# Mutating a nanobody against a cyanobacterial HMA domain

The target, an HMA domain-containing protein from Cyanophyceae: MTVEIKVTSMVCQACANTVTKAIKSLDAEADIKINLETKIVNINGTPSETEIKEAIAAVGHTVD

The starting nanobody (VHH), numbered sequentially along its chain: QVQLVESGGGLAQAGGSLRLSCAASGRTSSIAIMAWFRQPPGKEREFVAAGEWRGGSTYYADSVKGRFTISRDNAKNTVYLQMNSLKPEDTAVYYCAALLRLSSRGSNRSLYWGQGTQVTVSS

Predicted complex (target, then binder):
Amino acid sequence: MTVEIKVTSMVCQACANTVTKAIKSLDAEADIKINLETKIVNINGTPSETEIKEAIAAVGHTVD
Amino acid sequence: QVQLVESGGGLAQAGGSLRLSCAASGRTSSIAIMAWFRQPPGKEREFVAAGEWRGGSTYYADSVKGRFTISRDNAKNTVYLQMNSLKPEDTAVYYCAALLRLSSRGSNRSLYWGQGTQVTVSS
């Protein structure tokens, strides 16, 4: 249900928006919270951690 | 679940243009994002561009912004990379990738790769 992922390449709000859109492409109803200071993304939805990591990579971001 | 075939690679002069194509087959209705990556000689594979299959959002690496454009043809299940103002540093094997939505039973993978097409830009 809840997945927590660190996205080390995420340095600004535009990056956070991109990551959010990528995850929403898998599950439009996902609840996504992003902290830019820690680079932590919290996801509550249907995608697995692996699927979320692949979505983030597909739009050019690095997952720890 | 999905097969991707790249084409359109080849030799170009600096300042020139090429258009890459990636034809998708199989479970194409599950595609959420199509992307292009490249692997320059002796370097790791790097992100180039991506686009949402059903939306209008596109994403570009800084090194290609303003020069490359990702687009799609829904009737042909094909995504394109228009590469303008080519530079020698654009020389690489270009890979198409597809991110599939959660509709597949039991799959741990949502990102699928093509075989690659060589692009060489001479000065």
């Amino acid at each position: 249900m809840t997945v927590e992922i660190k996205v080390t390449s995420m340095v600004c709000q535009a990056c956070a928006n991109t990551v959010t859109k990528a995850i929403k492409s898998l599950d439009a109803e996902a609840d996504i919270k992003i902290n830019l200071e820690t680079k932590i993304v919290n996801i509550n939805g249907t995608p697995s951690e692996t699927e979320i990591k692949e979505a983030i990579a597909a739009v050019g971001h690095t997952v720890d | 679940q999905v097969q991707l075939v790249e084409s359109g690679g080849g030799l170009a002069q600096a300042g020139g243009s090429l258009r890459l194509s990636c034809a998708a087959s199989g479970r194409t209705s599950s595609i959420a994002i199509m992307a292009w990556f490249r692997q320059p000689p002796g370097k790791e594979r790097e992100f180039v561009a991506a686009g949402e299959w059903r939306g209008g959002s596109t994403y570009y690496a800084d090194s290609v912004k303003g020069r490359f454009t990702i687009s799609r043809d829904n009737a042909k299940n094909t995504v394109y990379l228009q590469m303008n103002s080519l530079k020698p540093e654009d020389t690489a094997v270009y890979y198409c990738a597809a991110l599939l939505r959660l509709s597949s039973r039991g799959s741990n993978r949502s990102l699928y790769w093509g075989q690659g097409t060589q692009v060489t830009v001479s000065s």

The site is mostly helical. One stretch of the target presents T18, K21, A22, S25 and L26, and another presents T50, E51, E54, A55, A57, A58 and V59, flanked by loop residues S48 and G60. All structures here are computed, and every verdict on binding comes from a prediction rather than a measurement. Mutations are always in the nanobody, and each is made on the best design so far.

## L102A and L111I

Both leucines are in CDR3. L102 rests on target P47 and E51, while L111 lies against target E54 and hydrogen-bonds to it through the backbone. In this variant, the predicted interaction is greatly weakened. No reliable pose emerges, and either the shortening at 102 or the β-branching at 111 could be responsible.

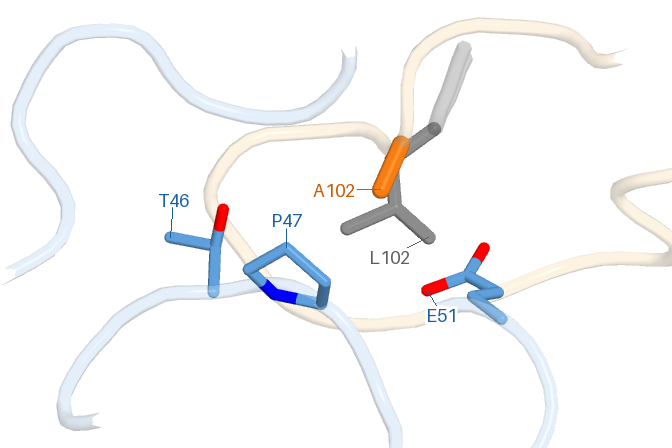
L102A near target T46, P47 and E51, with the old side chain gray, the new one orange and target residues blue. Each close-up shows one of several predicted models, with close polar atoms joined by dashes; the discussion ignores those that don't recur across predictions.

## I33H

I33, in CDR1, contacts target A22 and S25. Following I33H, the nanobody is expected to bind less tightly. Its placement becomes uncertain, perhaps because a polar imidazole suits the surface around A22 poorly.

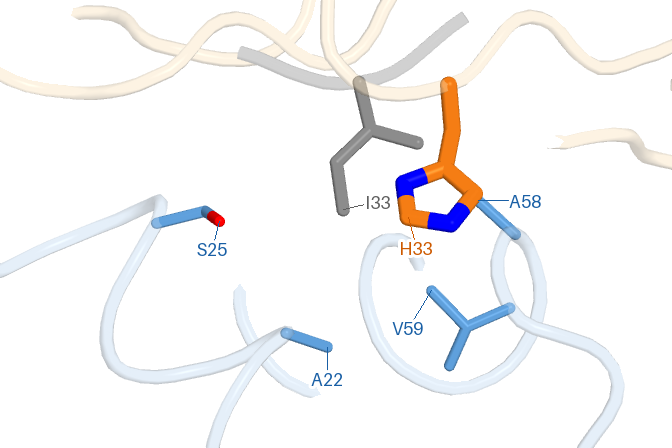
I33H with target A22, S25, A58 and V59.

## L99F

L99, in CDR3, nestles against target L26, E54 and A55. Against the starting design, L99F is at a large predicted disadvantage. No convincing complex forms, suggesting that a rigid ring cannot fit where leucine does.

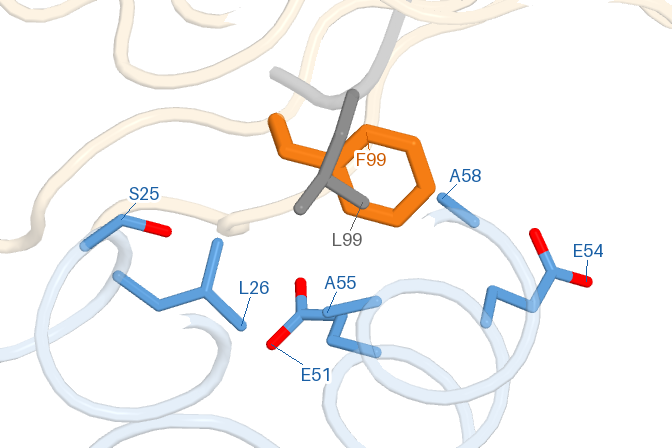
L99F with target L26, E54, A55 and A58.

## L99G and L111M

These mutations replace the leucine touching target L26, E54 and A55 and the one lying along E54. The pair brings a large loss in predicted affinity. The pose is unresolved; glycine probably leaves a cavity, though methionine may also contribute.

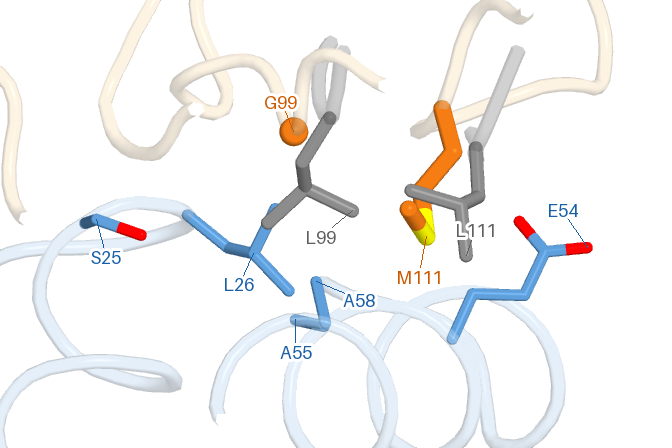
L99G and L111M with target L26, E54, A55 and A58.

## S57D and R109H

S57, in CDR2, hydrogen-bonds to target K21, and R109, in CDR3, only grazes target E54. Here the modelled interaction is strengthened, and both mutations are carried forward.

D57 forms a salt bridge with K21, while H109 lies against target T50 and E54 and hydrogen-bonds to the latter. Charge pairing and a better-seated side chain are both plausible causes, and this design cannot separate them.

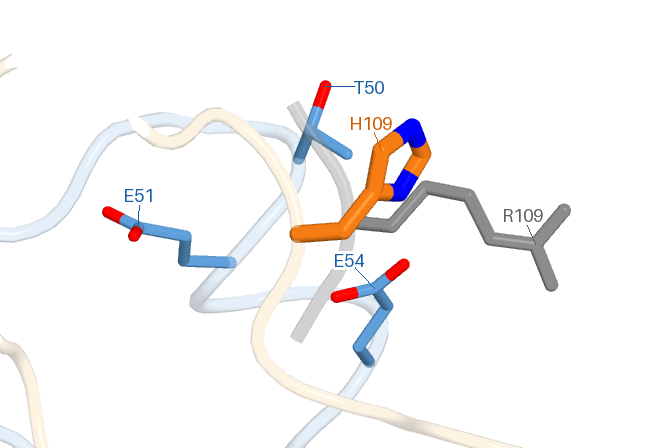
R109H with target T50, E51 and E54.

## L102P and L111D

L102 now touches target L26, T46, P47 and E51, and L111 still sits on E54. With these mutations, the nanobody is predicted to bind far less tightly. There is no dependable pose. Aspartate could repel E54, and proline could reshape the loop.

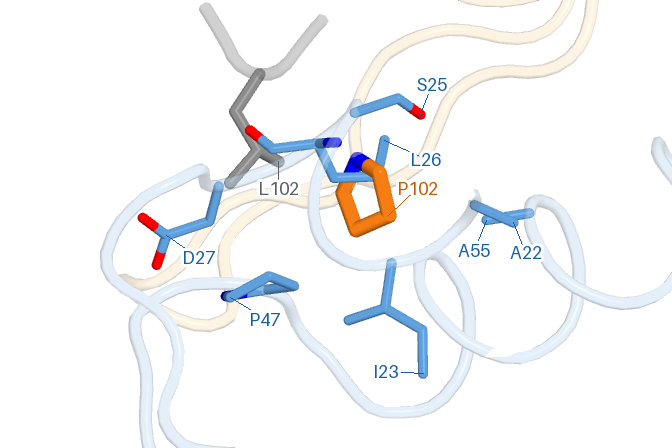
L102P laid onto the earlier design's pose, near target S25, L26 and P47.

## L102P and N108K

The same leucine is replaced, this time alongside CDR3's N108, which brushes target S48 and E51. The predicted advantage goes to the variant, which becomes the best design so far.

P102 keeps contact with target L26 and E51, and K108 only skims S48, T50 and E51. These contacts do not explain the gain, though a stiffer loop or a positive charge near E51 might. Since proline is acceptable here, L111D is the likelier cause of the previous loss.

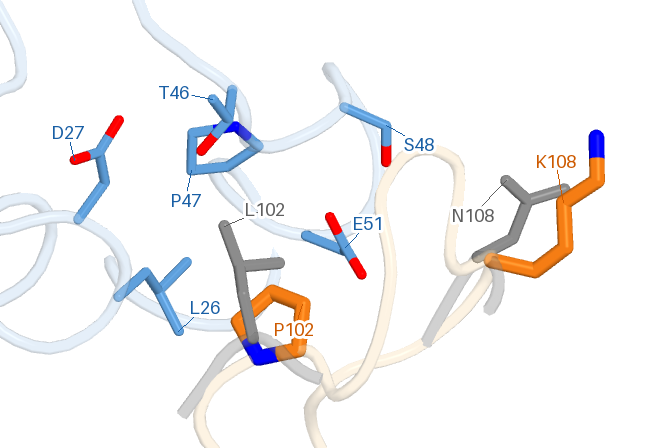
L102P and N108K with target L26, P47, S48 and E51.

## P102T and H109R

P102 rests on target L26 and E51, and H109 lies against E54 with a hydrogen bond. Together the mutations lower predicted affinity.

T102 still touches E51 and makes a backbone-to-backbone hydrogen bond with L26, but R109 hardly reaches E51 or E54. Losing histidine's contact or proline's rigidity may outweigh the new bond.

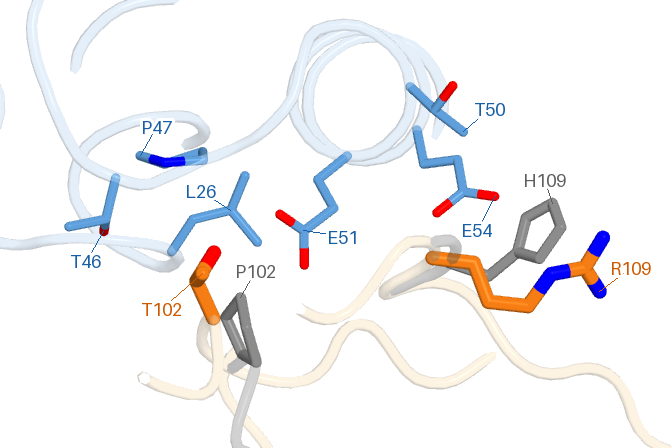
P102T and H109R with target L26, T50, E51 and E54.

## D57E and L99Y

D57 pairs with target K21, and L99 sits against target L26, E54 and A55. In this variant, the computed interaction is much weaker. No pose can be trusted. Glutamate preserves the charge, so suspicion falls mainly on another ring at 99.

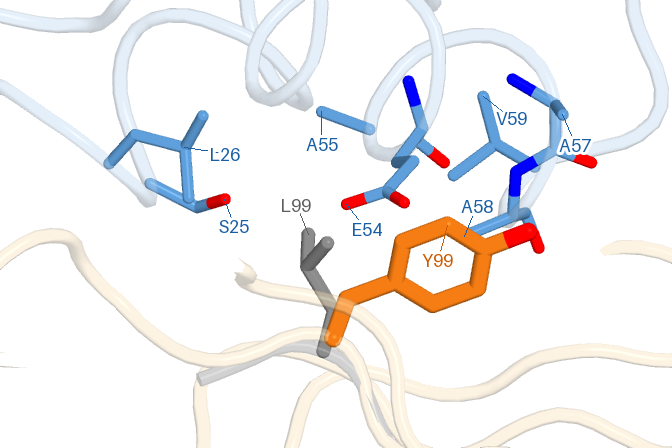
L99Y laid onto the earlier design's pose, near target L26, E54, A55 and A58.

## S110R

S110, in CDR3, touches target E51 and hydrogen-bonds to E54 through the backbone. Following S110R, the nanobody is expected to bind less tightly.

Both contacts survive, and the nanobody's D57 settles against target K21, so the contacts leave the loss unexplained. Arginine finds no salt bridge despite the neighboring glutamates.

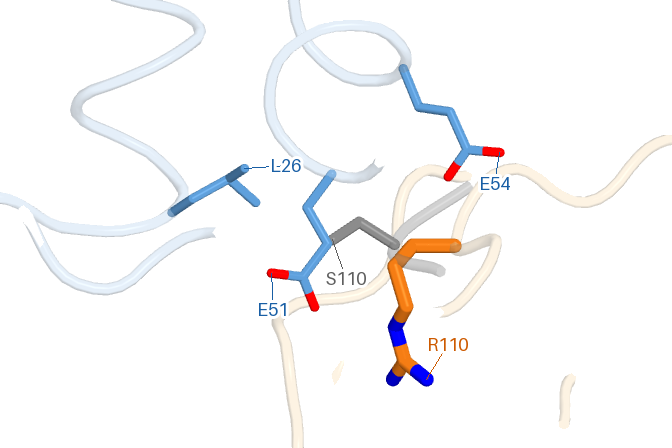
S110R with target L26, E51 and E54.

## L99F and S110K

L99 contacts target L26, E54 and A55, and S110 meets E51 and E54. The prediction strongly favors the best design so far. The variant has no credible pose, as with L99F alone, so lysine's own effect is hidden.

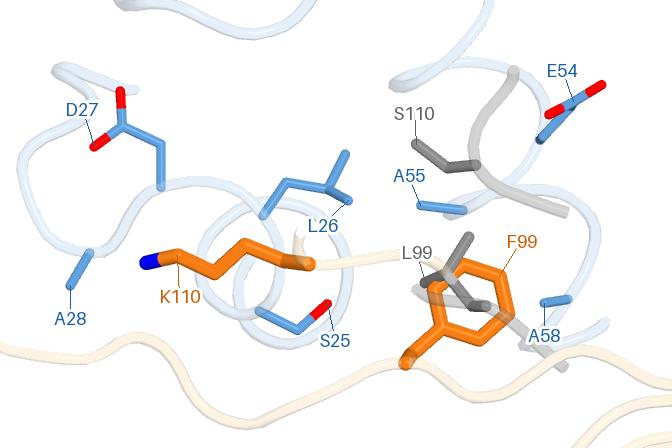
L99F and S110K with target L26, E54, A55 and A58.

## L99I and L111Y

Isoleucine replaces the leucine beside target L26, E54 and A55, and tyrosine replaces the one along E54. Predicted affinity falls steeply. The placement is again uncertain; the altered branching at 99, the bulk at 111 or both may spoil the fit.

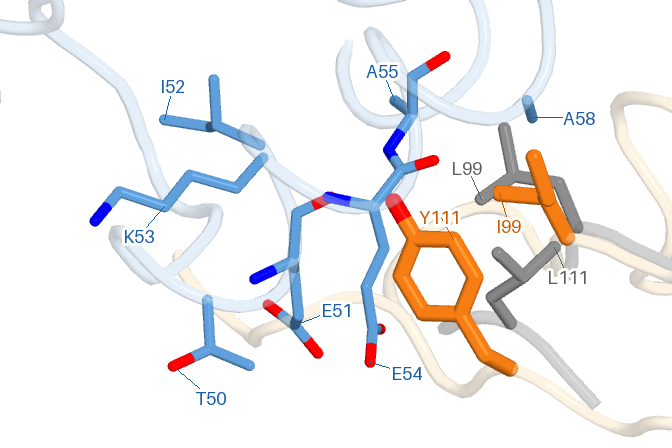
L99I and L111Y laid onto the earlier design's pose, near target E51, E54, A55 and A58.

## D57S and S110T

D57 makes the salt bridge to target K21, while S110 engages target E51 and E54. The modelled interaction is weakened in this variant.

S57 reverts to a hydrogen bond with K21. T110 keeps serine's contacts and adds a hydrogen bond to E54, and the nanobody's A50 touches target V59. The lost charge pair is the more obvious cost, although threonine is not tested alone.

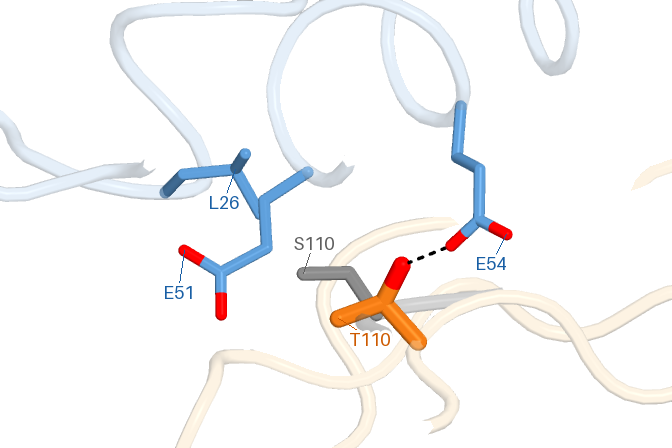
S110T with target L26, E51 and E54.

## H109E

H109 leans on target E54 and hydrogen-bonds to it. After H109E, the nanobody is predicted to bind less tightly.

E109 makes no lasting contact, and the neighboring S110 lifts off target E51. Repulsion by the target's glutamates is a likely reason. Arginine also engages poorly here, suggesting that histidine's shape and hydrogen bonding matter beyond charge.

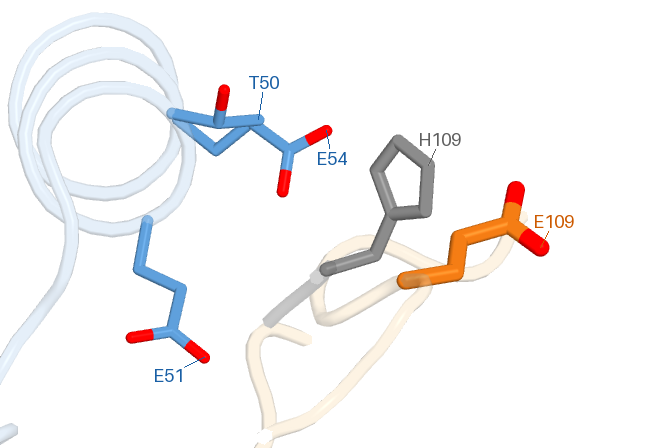
H109E with target T50, E51 and E54.

## L99F and S110Q

L99 lies against target L26, E54 and A55, with S110 beside E51 and E54. The best design so far holds a wide predicted advantage. The variant cannot be placed reliably, which L99F alone could explain, so we learn little about glutamine.

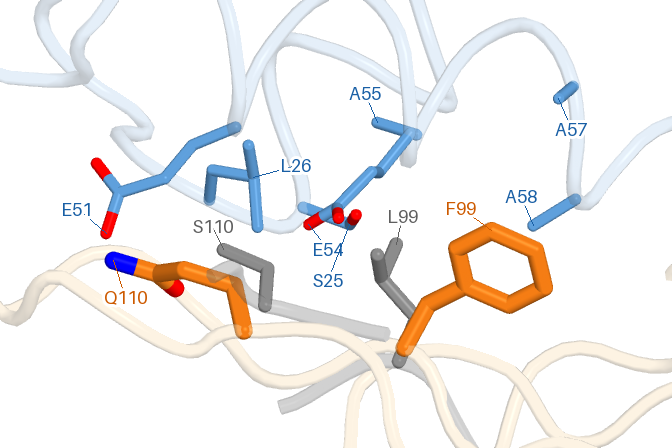
L99F and S110Q laid onto the earlier design's pose, near target L26, E51, E54 and A55.

## R101N

R101, in CDR3, rests on target S25. This mutation brings a loss in predicted affinity.

N101 makes only glancing contact with target S25 and L26, while the nanobody's S110 trades its contact with E51 for another hydrogen bond to E54. Arginine's length probably helps cover this edge of the site.

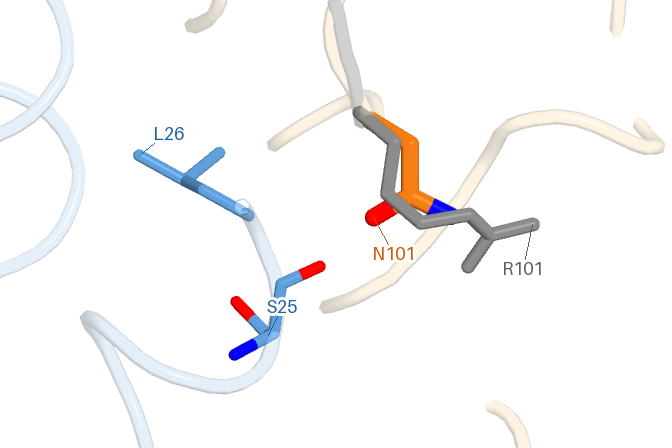
R101N with target S25 and L26.

## I33Y

In the best design so far, I33 touches target A22. In the I33Y variant, the predicted interaction is greatly strengthened, and the mutation is kept.

Y33 spans target A22 and V59, bridging the two helices. The nanobody's E52 now lies against target K21 and forms a salt bridge with it, and L99 reaches target A58. The large ring seems to fill a shallow hydrophobic patch and seat the other loops. Histidine, tried in the starting design, may have been too small and polar to do this.

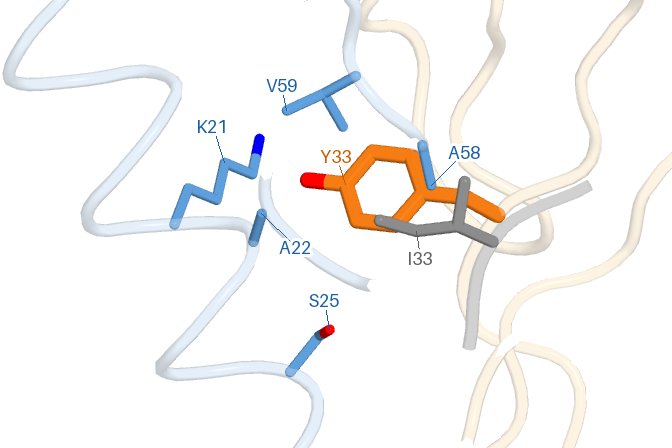
I33Y with target K21, A22, A58 and V59.

## Y33M and L100F

Y33 covers target A22 and V59, whereas L100, in CDR3, scarcely meets target L26. Following these mutations, the nanobody is expected to bind far less tightly.

M33 touches target A22, S25 and V59, and F100 remains peripheral. The nanobody's A32, A50 and D57 gain contacts, but E52 loses its hold on target K21, and S110 its hydrogen bond to the E51 backbone. Flexible methionine may not brace the interface as tyrosine does, though L100F could share the blame.

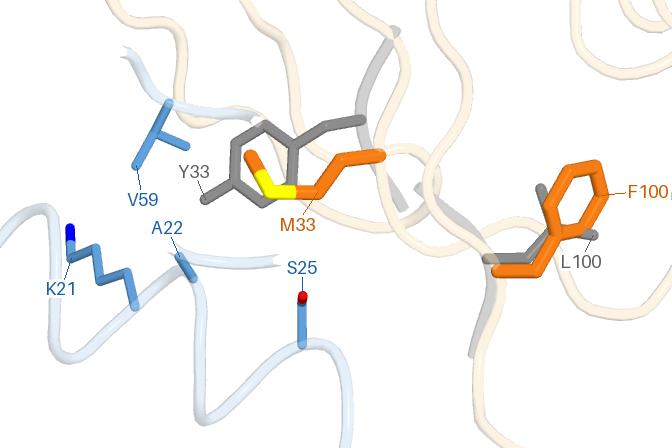
Y33M and L100F with target K21, A22, S25 and V59.

## What this target wants

The best design overall carries I33Y, S57D, L102P, N108K and R109H. It has a confidently modelled interface and is predicted to bind far better than the start.

Its sequence: QVQLVESGGGLAQAGGSLRLSCAASGRTSSIAYMAWFRQPPGKEREFVAAGEWRGGDTYYADSVKGRFTISRDNAKNTVYLQMNSLKPEDTAVYYCAALLRPSSRGSKHSLYWGQGTQVTVSS

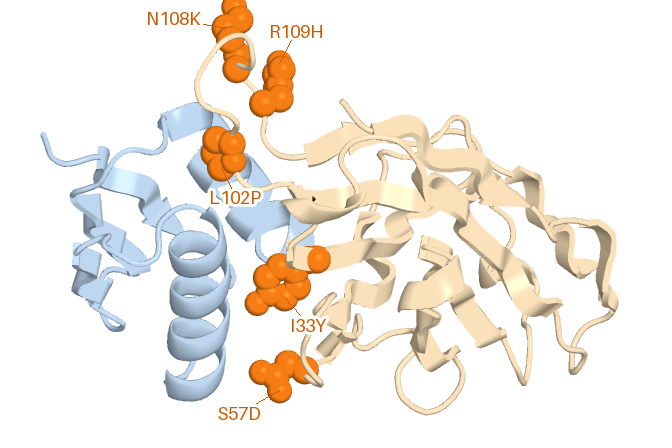
The final complex, with the target pale blue, the nanobody pale orange and the mutated side chains as orange spheres.

The predictions favor a close-fitting hydrophobic center. Tyrosine at binder position 33 spans target A22 and V59, and leucine at 99 fits against L26, A55 and A58. Around them, the nanobody's F37 covers target A58, F47 covers V59 and G60, and Y59 covers T18 and V59.

At one edge, the predictions favor acidic side chains at binder positions 52 and 57, paired with target K21. At the other, target E54 takes hydrogen bonds from the nanobody's H109 and S110 and from the backbone of L111. Arginine is preferred to asparagine at 101, while P102 and K108 are supported only as a pair.

The models argue against aromatic rings at 99, histidine at 33, arginine at 110 and acidic residues facing E54. Every design that replaces L99 or L111 loses its pose, so both are best kept, although L111 is never changed alone.